Interviewer: A phenylalanine near the C-terminus of toxin CcdB, from Enterovirga rhinocerotis, stands out in this site. Here are the sequences.

Target: MRQFSVCRLKGRSGTLSGRLVVVLQHDLLSDLRTRIVAPLLSLTEADAIGRIAPEVAFGGRRYRLCLYELMTIDISSLSEPSGTVDVHDAVMRGIDQIFAGV

Starting minibinder: SPPVREPAIVIVRLFDGGKLWVIVYRDEKGRIVKVIIILYDDDTGKEREVATMTKDGDEITAEIKPPDDDDDPFFLDSILSLLALLELVMSRS

Here is the predicted structure of the unmutated complex.
């Protein structure tokens, strides 16, 4: 599971089944059994809050990457990747704002 | 150094329940100097500190509390995944 892969949450349990998420975890930590992720939500579902929900194009549609909704997910609950997104700088800016307030 | 600003609180969700409260302390320049991670149960109001991180100069250290017997088997990995992200943020400030 590479950094910035787009996956779906598998519907074992819970209300988030089938939701698109982006893996934020650095590739050097691929041995862990969990991944830290953020959801991709439709533009109508997510707040338009600048850096902490940057707009991302994927699969011919536009989403917001909701960096303020971080989750840790066991890897068995993530689908095979559907692709990747080129979001490194946007993610770093958003994470900085969320945690460091800049 | 002691924190100068009011701490920020960031919520990180665990899949299938549970919440981690990430309490972030910053100095007067906005740089992160301490993070406390608390497992919080909304139903009981029970809180348990599960990890801390501190930054002193360029040195970042982390302490992880021993898990409880009732913890989900992947709980430690979840903490480590979060600490790795926080280390990246702290090293950039």
């Amino acid at each position: 599971m590479r950094q910035f892969s787009v996956c779906r949450l598998k519907g074992r349990s819970g209300t988030l089944s089938g939701r698109l998420v982006v893996v934020l975890q650095h590739d050097l930590l691929s041995d862990l059994r969990t991944r830290i992720v953020a959801p991709l939500l439709s533009l109508t579902e997510a707040d338009a809050i600048g850096r902490i929900a940057p707009e991302v194009a994927f699969g011919g549609r536009r989403y917001r990457l909701c960096l303020y909704e971080l989750m840790t997910i066991d890897i068995s609950s993530l689908s095979e990747p559907s692709g990747t997104v080129d979001v490194h700088d946007a993610v770093m800016r958003g994470i900085d704002q969320i945690f460091a307030g800049v | 150094s002691p924190p100068v600003r009011e701490p920020a609180i960031v919520i990180v969700r665990l899949f299938d329940g549970g919440k981690l409260w990430v309490i972030v302390y910053r100095d007067e320049k906005g740089r992160i100097v301490k993070v406390i991670i608390i497992l919080y149960d909304d139903d009981t109001g029970k809180e348990r500190e599960v990890a801390t991180m501190t930054k002193d100069g360029d040195e970042i250290t982390a302490e992880i509390k021993p898990p409880d017997d009732d913890d989900d088997p992947f709980f430690l990995d979840s903490i480590l995944s979060l600490l790795a992200l926080l280390e990246l943020v702290m090293s950039r400030s």

How does the binder meet that residue?

Designer: It surrounds the target's Phe99 with aliphatic side chains. Its first strand pairs with the target's backbone at Leu70 and Thr72, and its helix runs from the target's Arg33 and Thr34 to Met92 and Ile95. All structures and binding effects here are computer predictions, with none measured.

Interviewer: The binder's Val89 rests against the target's Ile95 and Phe99. What does Val89Arg do?

Designer: The modelled interaction gets much weaker, and no reliable pose emerges. A long, charged side chain probably cannot fit where valine covers a hydrophobic patch. The starting design remains the incumbent, our best so far.

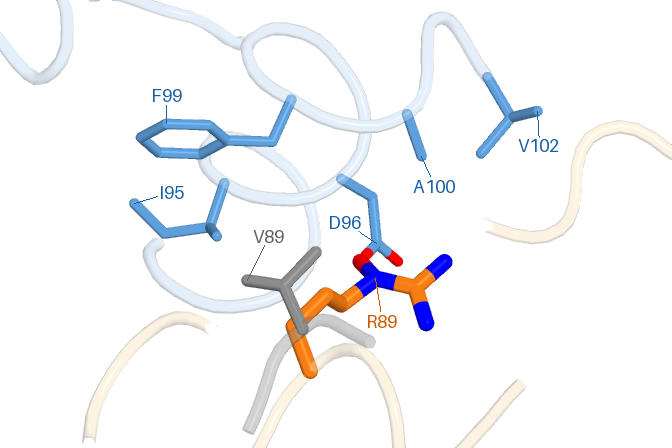
Val89Arg near the target's Ile95 and Phe99, with the old side chain gray, the new one orange and target residues blue. Each close-up shows one of several predicted models, with close polar atoms joined by dashes; the discussion ignores those that don't recur across predictions.

Interviewer: Leu14, on the binder's first strand, only grazes the target's Thr72. What about Leu14Arg?

Designer: This mutant is predicted to bind far better and becomes the incumbent. Arg14 merely brushes the target's Met71 and Thr72, so its own contacts explain little. Nearby, the binder's Phe15 now meets Met71, and its Asp16 forms a salt bridge with the target's Arg12, though it also approaches the like-charged Asp74. The strand may settle differently.

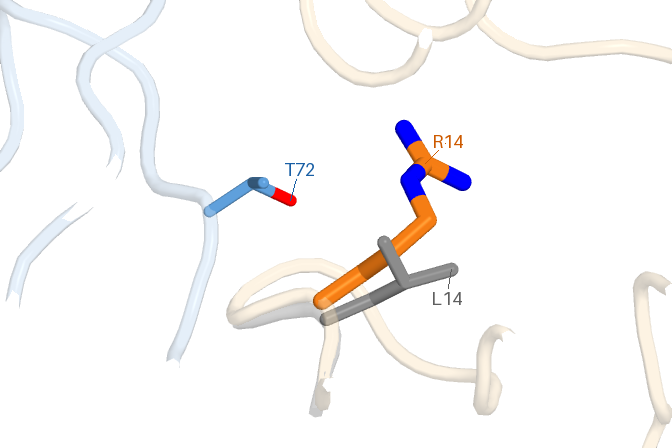
Leu14Arg beside the target's Thr72.

Interviewer: On the binder's helix, Leu85 lies against the target's Ile36 and Ile95. How does Leu85Gln fare?

Designer: It is computed to be strongly unfavorable, leaving no trustworthy placement for the binder. Glutamine is of similar size, but its amide needs hydrogen-bond partners, which two isoleucine side chains cannot supply. That mismatch is the likely cost.

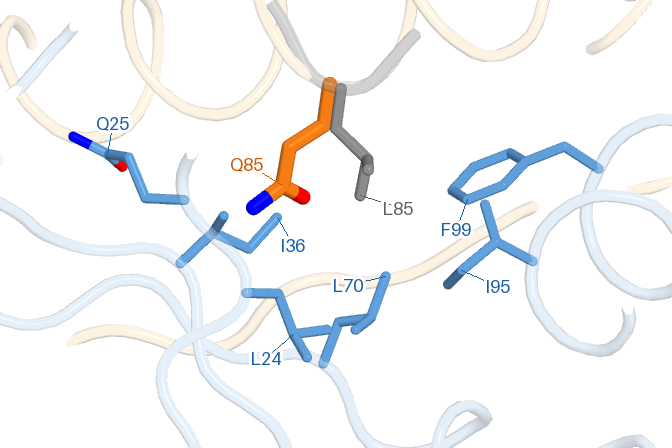
Leu85Gln laid onto the incumbent's pose, near the target's Ile36 and Ile95.

Interviewer: The binder's Asp77 touches the target's Leu32, forms a salt bridge with Arg33, and hydrogen-bonds to Arg33's backbone and to Thr34. What happens with Asp77Ser?

Designer: Predicted binding is far worse. Serine still hydrogen-bonds with both Arg33 and Thr34, but the salt bridge goes, as does packing against Leu32 and Arg33. Elsewhere, the binder's Phe15 gains the target's Leu9 while Val89 loses Ile95. Hydrogen bonds apparently cannot replace the negative charge.

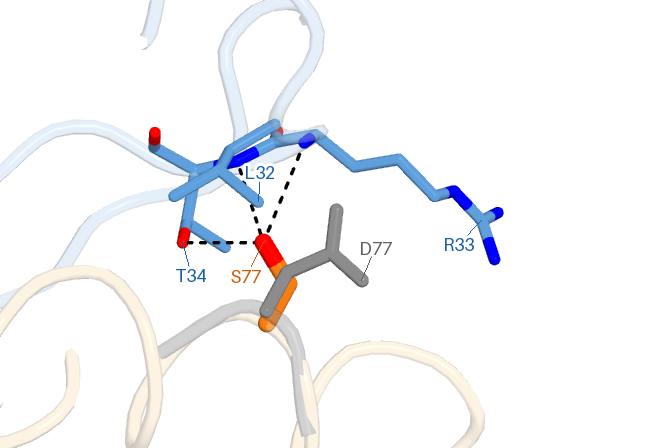
Asp77Ser with the target's Leu32, Arg33 and Thr34.

Interviewer: The binder's Arg13 pairs with the target's Leu70 and Thr72, backbone to backbone. And Arg13Tyr?

Designer: The modelled interaction weakens sharply, with no dependable pose. Tyrosine could make the same backbone bonds, so those don't explain it. Arginine's charge or flexible reach may matter.

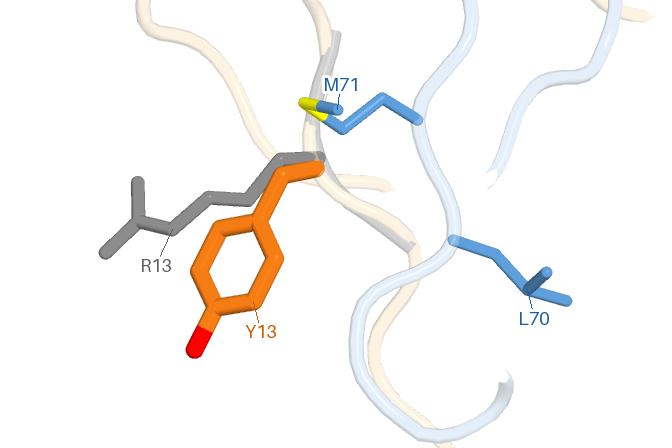
Arg13Tyr beside the target's Leu70 and Met71.

Interviewer: Back at the binder's Asp77, against the target's Leu32, Arg33 and Thr34, what comes of Asp77Asn?

Designer: It is also computed to be very unfavorable. Asparagine keeps Leu32 and Thr34 but loses Arg33 altogether. The binder's Asp16 gives up its salt bridge too, and one that appears between the binder's Arg13 and the target's Glu69 does not compensate. Since asparagine has nearly aspartate's shape, the missing charge is the likeliest cause.

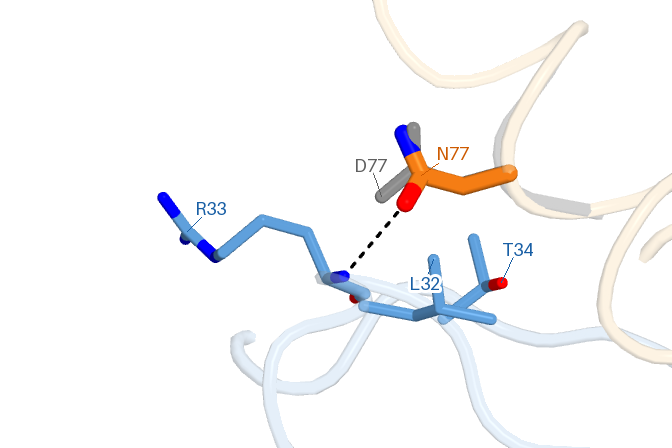
Asp77Asn with the target's Leu32, Arg33 and Thr34.

Interviewer: Just before the binder's helix, Pro73 makes a backbone hydrogen bond to the target's Arg33. What does Pro73Lys bring?

Designer: Much worse predicted binding, although that bond survives. The binder's Ser81 loses its bond to the backbone of the target's Thr34, and Asp16 parts from the target's Arg12. Proline's rigidity may hold the approach to the helix in shape, and a positive charge may be unwelcome near Arg33.

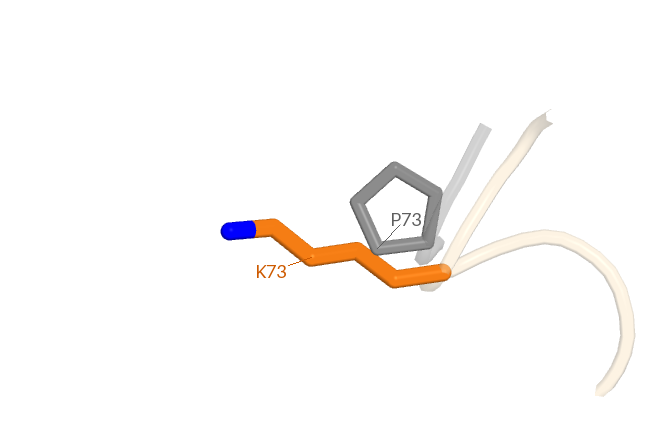
Pro73Lys, with no target residue close enough to be drawn.

Interviewer: The binder's loop residue Asp16 has that salt bridge with the target's Arg12 and sits near its Asp74. How does Asp16Leu compare?

Designer: The modelled interaction gets stronger, so this mutant, which also carries Leu14Arg, is the new incumbent. Leucine has only a glancing contact with Asp74, and both charge interactions disappear. Relieving the repulsion presumably gains more than the salt bridge was worth.

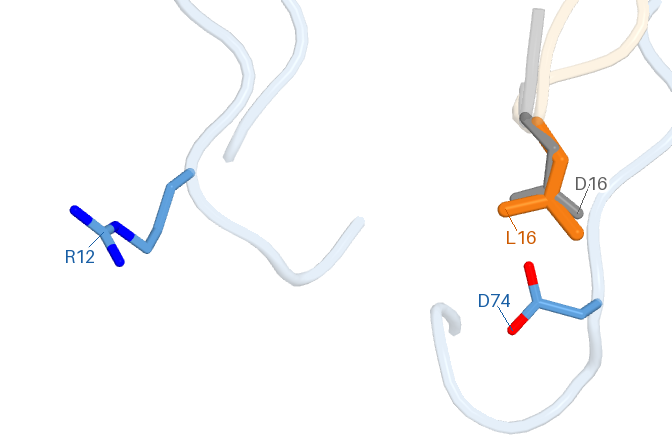
Asp16Leu with the target's Arg12 and Asp74.

Interviewer: What of Arg13Val, where the binder's backbone pairs with the target's Leu70 and Thr72?

Designer: The mutant is predicted to bind far worse and finds no convincing pose. Valine and tyrosine both ordinarily suit strands, so strand preference is an unlikely explanation. Both remove a long, positive side chain, though the incumbent's contacts don't show why it would be needed.

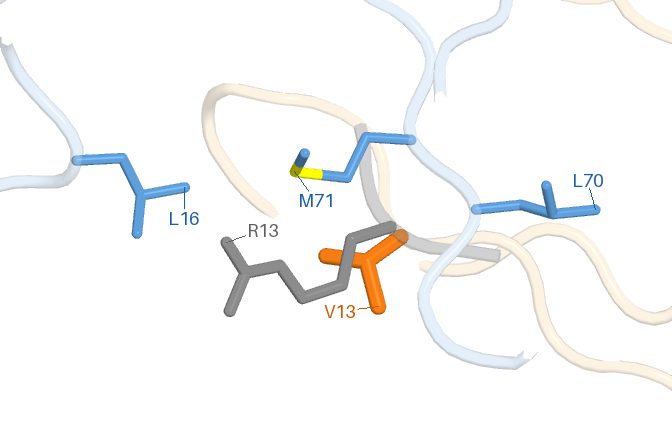
Arg13Val near the target's Leu16, Leu70 and Met71.

Interviewer: The binder's helical Ala84 touches the target's Leu29. What is the effect of Ala84Gln?

Designer: Predicted binding is about the same, and the incumbent stays. Glutamine keeps Leu29 and reaches the target's His26, while the binder's Arg26 stops packing against the target's Ala100. There seems to be room for a larger polar residue here, with no clear reward.

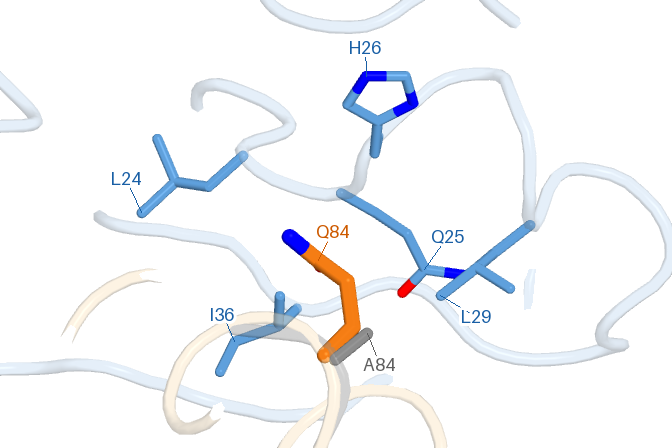
Ala84Gln near the target's His26 and Leu29.

Interviewer: Ile9, in the binder's first strand, has no consistent contact with the target. How does Ile9Asn turn out?

Designer: It is computed to be highly unfavorable, and the binder's placement becomes uncertain. No lost contact accounts for that. Isoleucine favors strands much more than asparagine does, so the mutation may unsettle the binder's own sheet.

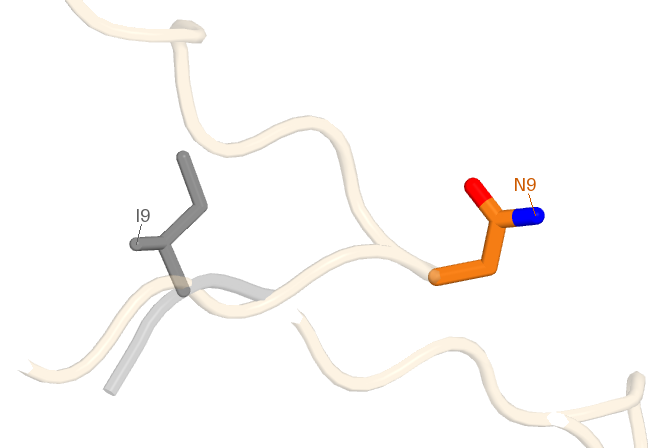
Ile9Asn laid onto the incumbent's pose, with no target residue close enough to be drawn.

Interviewer: The binder's Ile11 likewise makes no lasting target contact. And Ile11Thr?

Designer: Again the modelled interaction gets far weaker, without a credible pose. Threonine keeps the branched shape that strands like, but it is smaller and polar. I would infer that Ile11 provides hydrophobic packing within the binder, supporting its neighbors Val10 and Val12, which do touch the target.

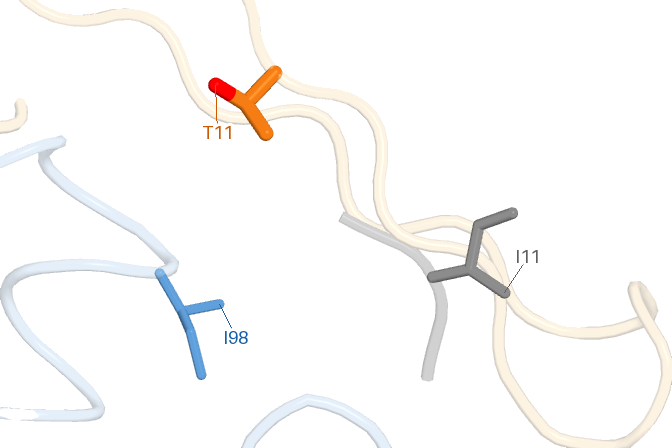
Ile11Thr laid onto the incumbent's pose, near the target's Ile98.

Interviewer: From the binder's second strand, Val22 meets the target's Phe99. What does Val22Phe do there?

Designer: That mutant is predicted to bind much worse, and no pose can be trusted. Two aromatic rings can stack well, but they need space. The added ring probably crowds the hollow that receives Phe99.

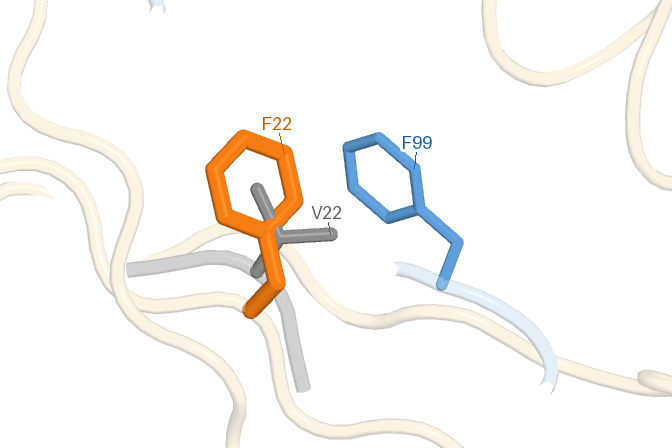
Val22Phe laid onto the incumbent's pose, beside the target's Phe99.

Interviewer: The binder's Arg26 leans on the target's Ala100 and hydrogen-bonds to its backbone. What about Arg26Lys?

Designer: The modelled interaction is essentially unchanged, so arginine stays. Lysine reproduces both contacts. Either long, positive side chain seems able to reach the backbone at the end of this target helix.

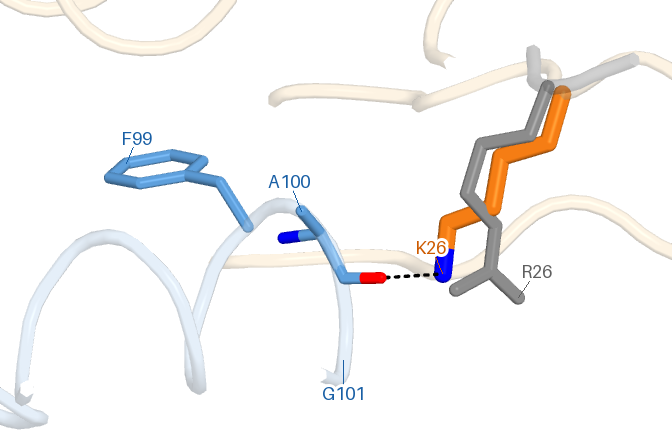
Arg26Lys near the target's Phe99, Ala100 and Gly101.

Interviewer: At the start of the binder's helix, Phe74 contacts the target's Arg33, Thr34 and Asp74. How does Phe74Met do?

Designer: It is computed to be roughly neutral and is not kept. Methionine retains only Arg33, while the binder's Leu16 settles against the target's Asp74. The ring appears dispensable, at least with another sizeable nonpolar side chain in its place.

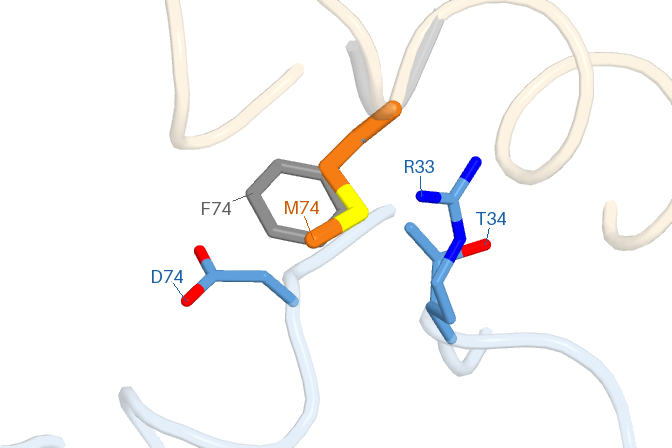
Phe74Met with the target's Arg33, Thr34 and Asp74.

Interviewer: And Asp77Ile, at the binder residue that bonds with the target's Arg33 and Thr34?

Designer: The modelled interaction gets drastically weaker, and this time even the pose is in doubt. Isoleucine offers neither charge nor side-chain hydrogen bonds. Serine, asparagine and isoleucine differ widely, yet all remove the carboxylate, which suggests that it is what Arg33 needs.

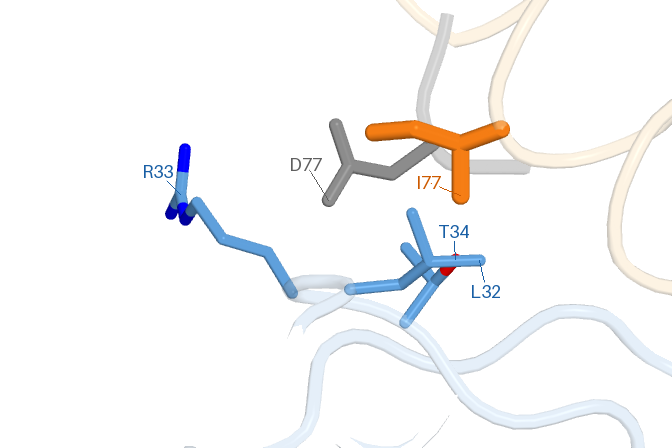
Asp77Ile near the target's Leu32, Arg33 and Thr34.

Interviewer: The binder's Val12 sits against the target's Leu70 and Met71. What follows from Val12Ile?

Designer: It is predicted to bind worse, though the drop is less severe than the others. Isoleucine keeps both contacts and the binder's Leu16 gains the target's Asp74, but Ser81 loses its bond to the backbone of the target's Thr34. One extra carbon may nudge a snug interface out of alignment.

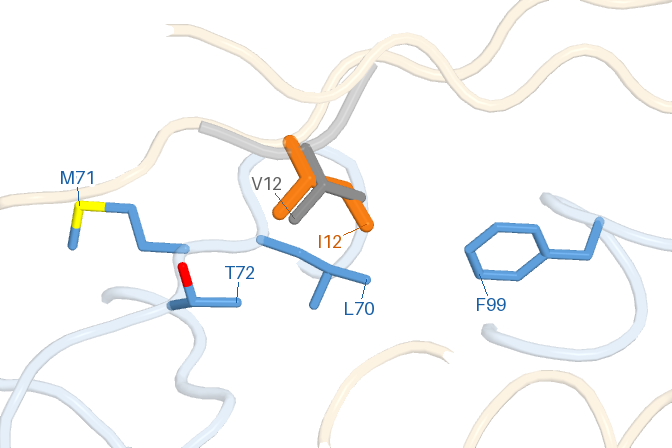
Val12Ile near the target's Leu70, Met71, Thr72 and Phe99.

Interviewer: Returning to the binder's Val89, against the target's Ile95 and Phe99, what does Val89Tyr give?

Designer: A mutant computed to be markedly unfavorable. Tyrosine keeps Ile95 but loses Phe99. The binder's Val24 picks up Phe99, while its Leu85 comes away from Ile95. Like arginine, tyrosine is much larger than valine and has a polar tip, so this position probably needs something compact and nonpolar.

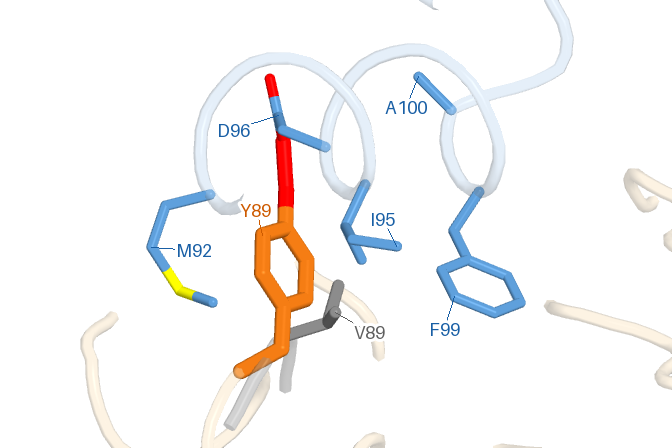
Val89Tyr near the target's Met92, Ile95 and Phe99.

Interviewer: Which design comes out best overall?

Designer: The one carrying Leu14Arg and Asp16Leu. It is predicted to bind far better than the start, and its modelled interface is a confident one.

Final design: SPPVREPAIVIVRRFLGGKLWVIVYRDEKGRIVKVIIILYDDDTGKEREVATMTKDGDEITAEIKPPDDDDDPFFLDSILSLLALLELVMSRS

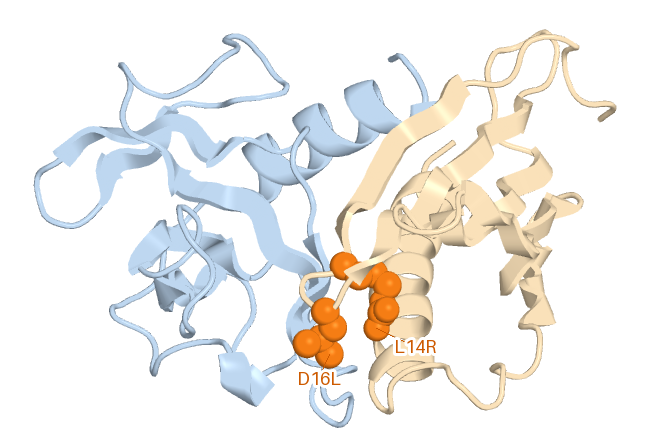
The final complex, with the target pale blue, the binder pale orange and the side chains that differ from the start as orange spheres.

Interviewer: So what does this target want from a binder?

Designer: The predictions favor compact hydrophobic residues against the target's Ile36, Ile95 and Phe99, supplied by the binder's Val22, Leu85 and Val89. At the target's Arg33 and Thr34 they favor the negative charge of Asp77, with Pro73 leading into the helix and Ser81 adding hydrogen bonds.

Along the target's Leu70 to Thr72, they favor a paired strand with valine at binder position 12 and arginine at 13 and 14, probably braced by Ile9 and Ile11. Leucine is preferred to aspartate at binder position 16, near the target's Asp74. Binder positions 26, 74 and 84 each tolerate the one alternative tried.

The modelled results argue against bulk around the target's Phe99, polar groups on its hydrophobic patch, neutralizing the binder's Asp77, and polar replacements for the first strand's isoleucines, even though those make no steady contact with the target.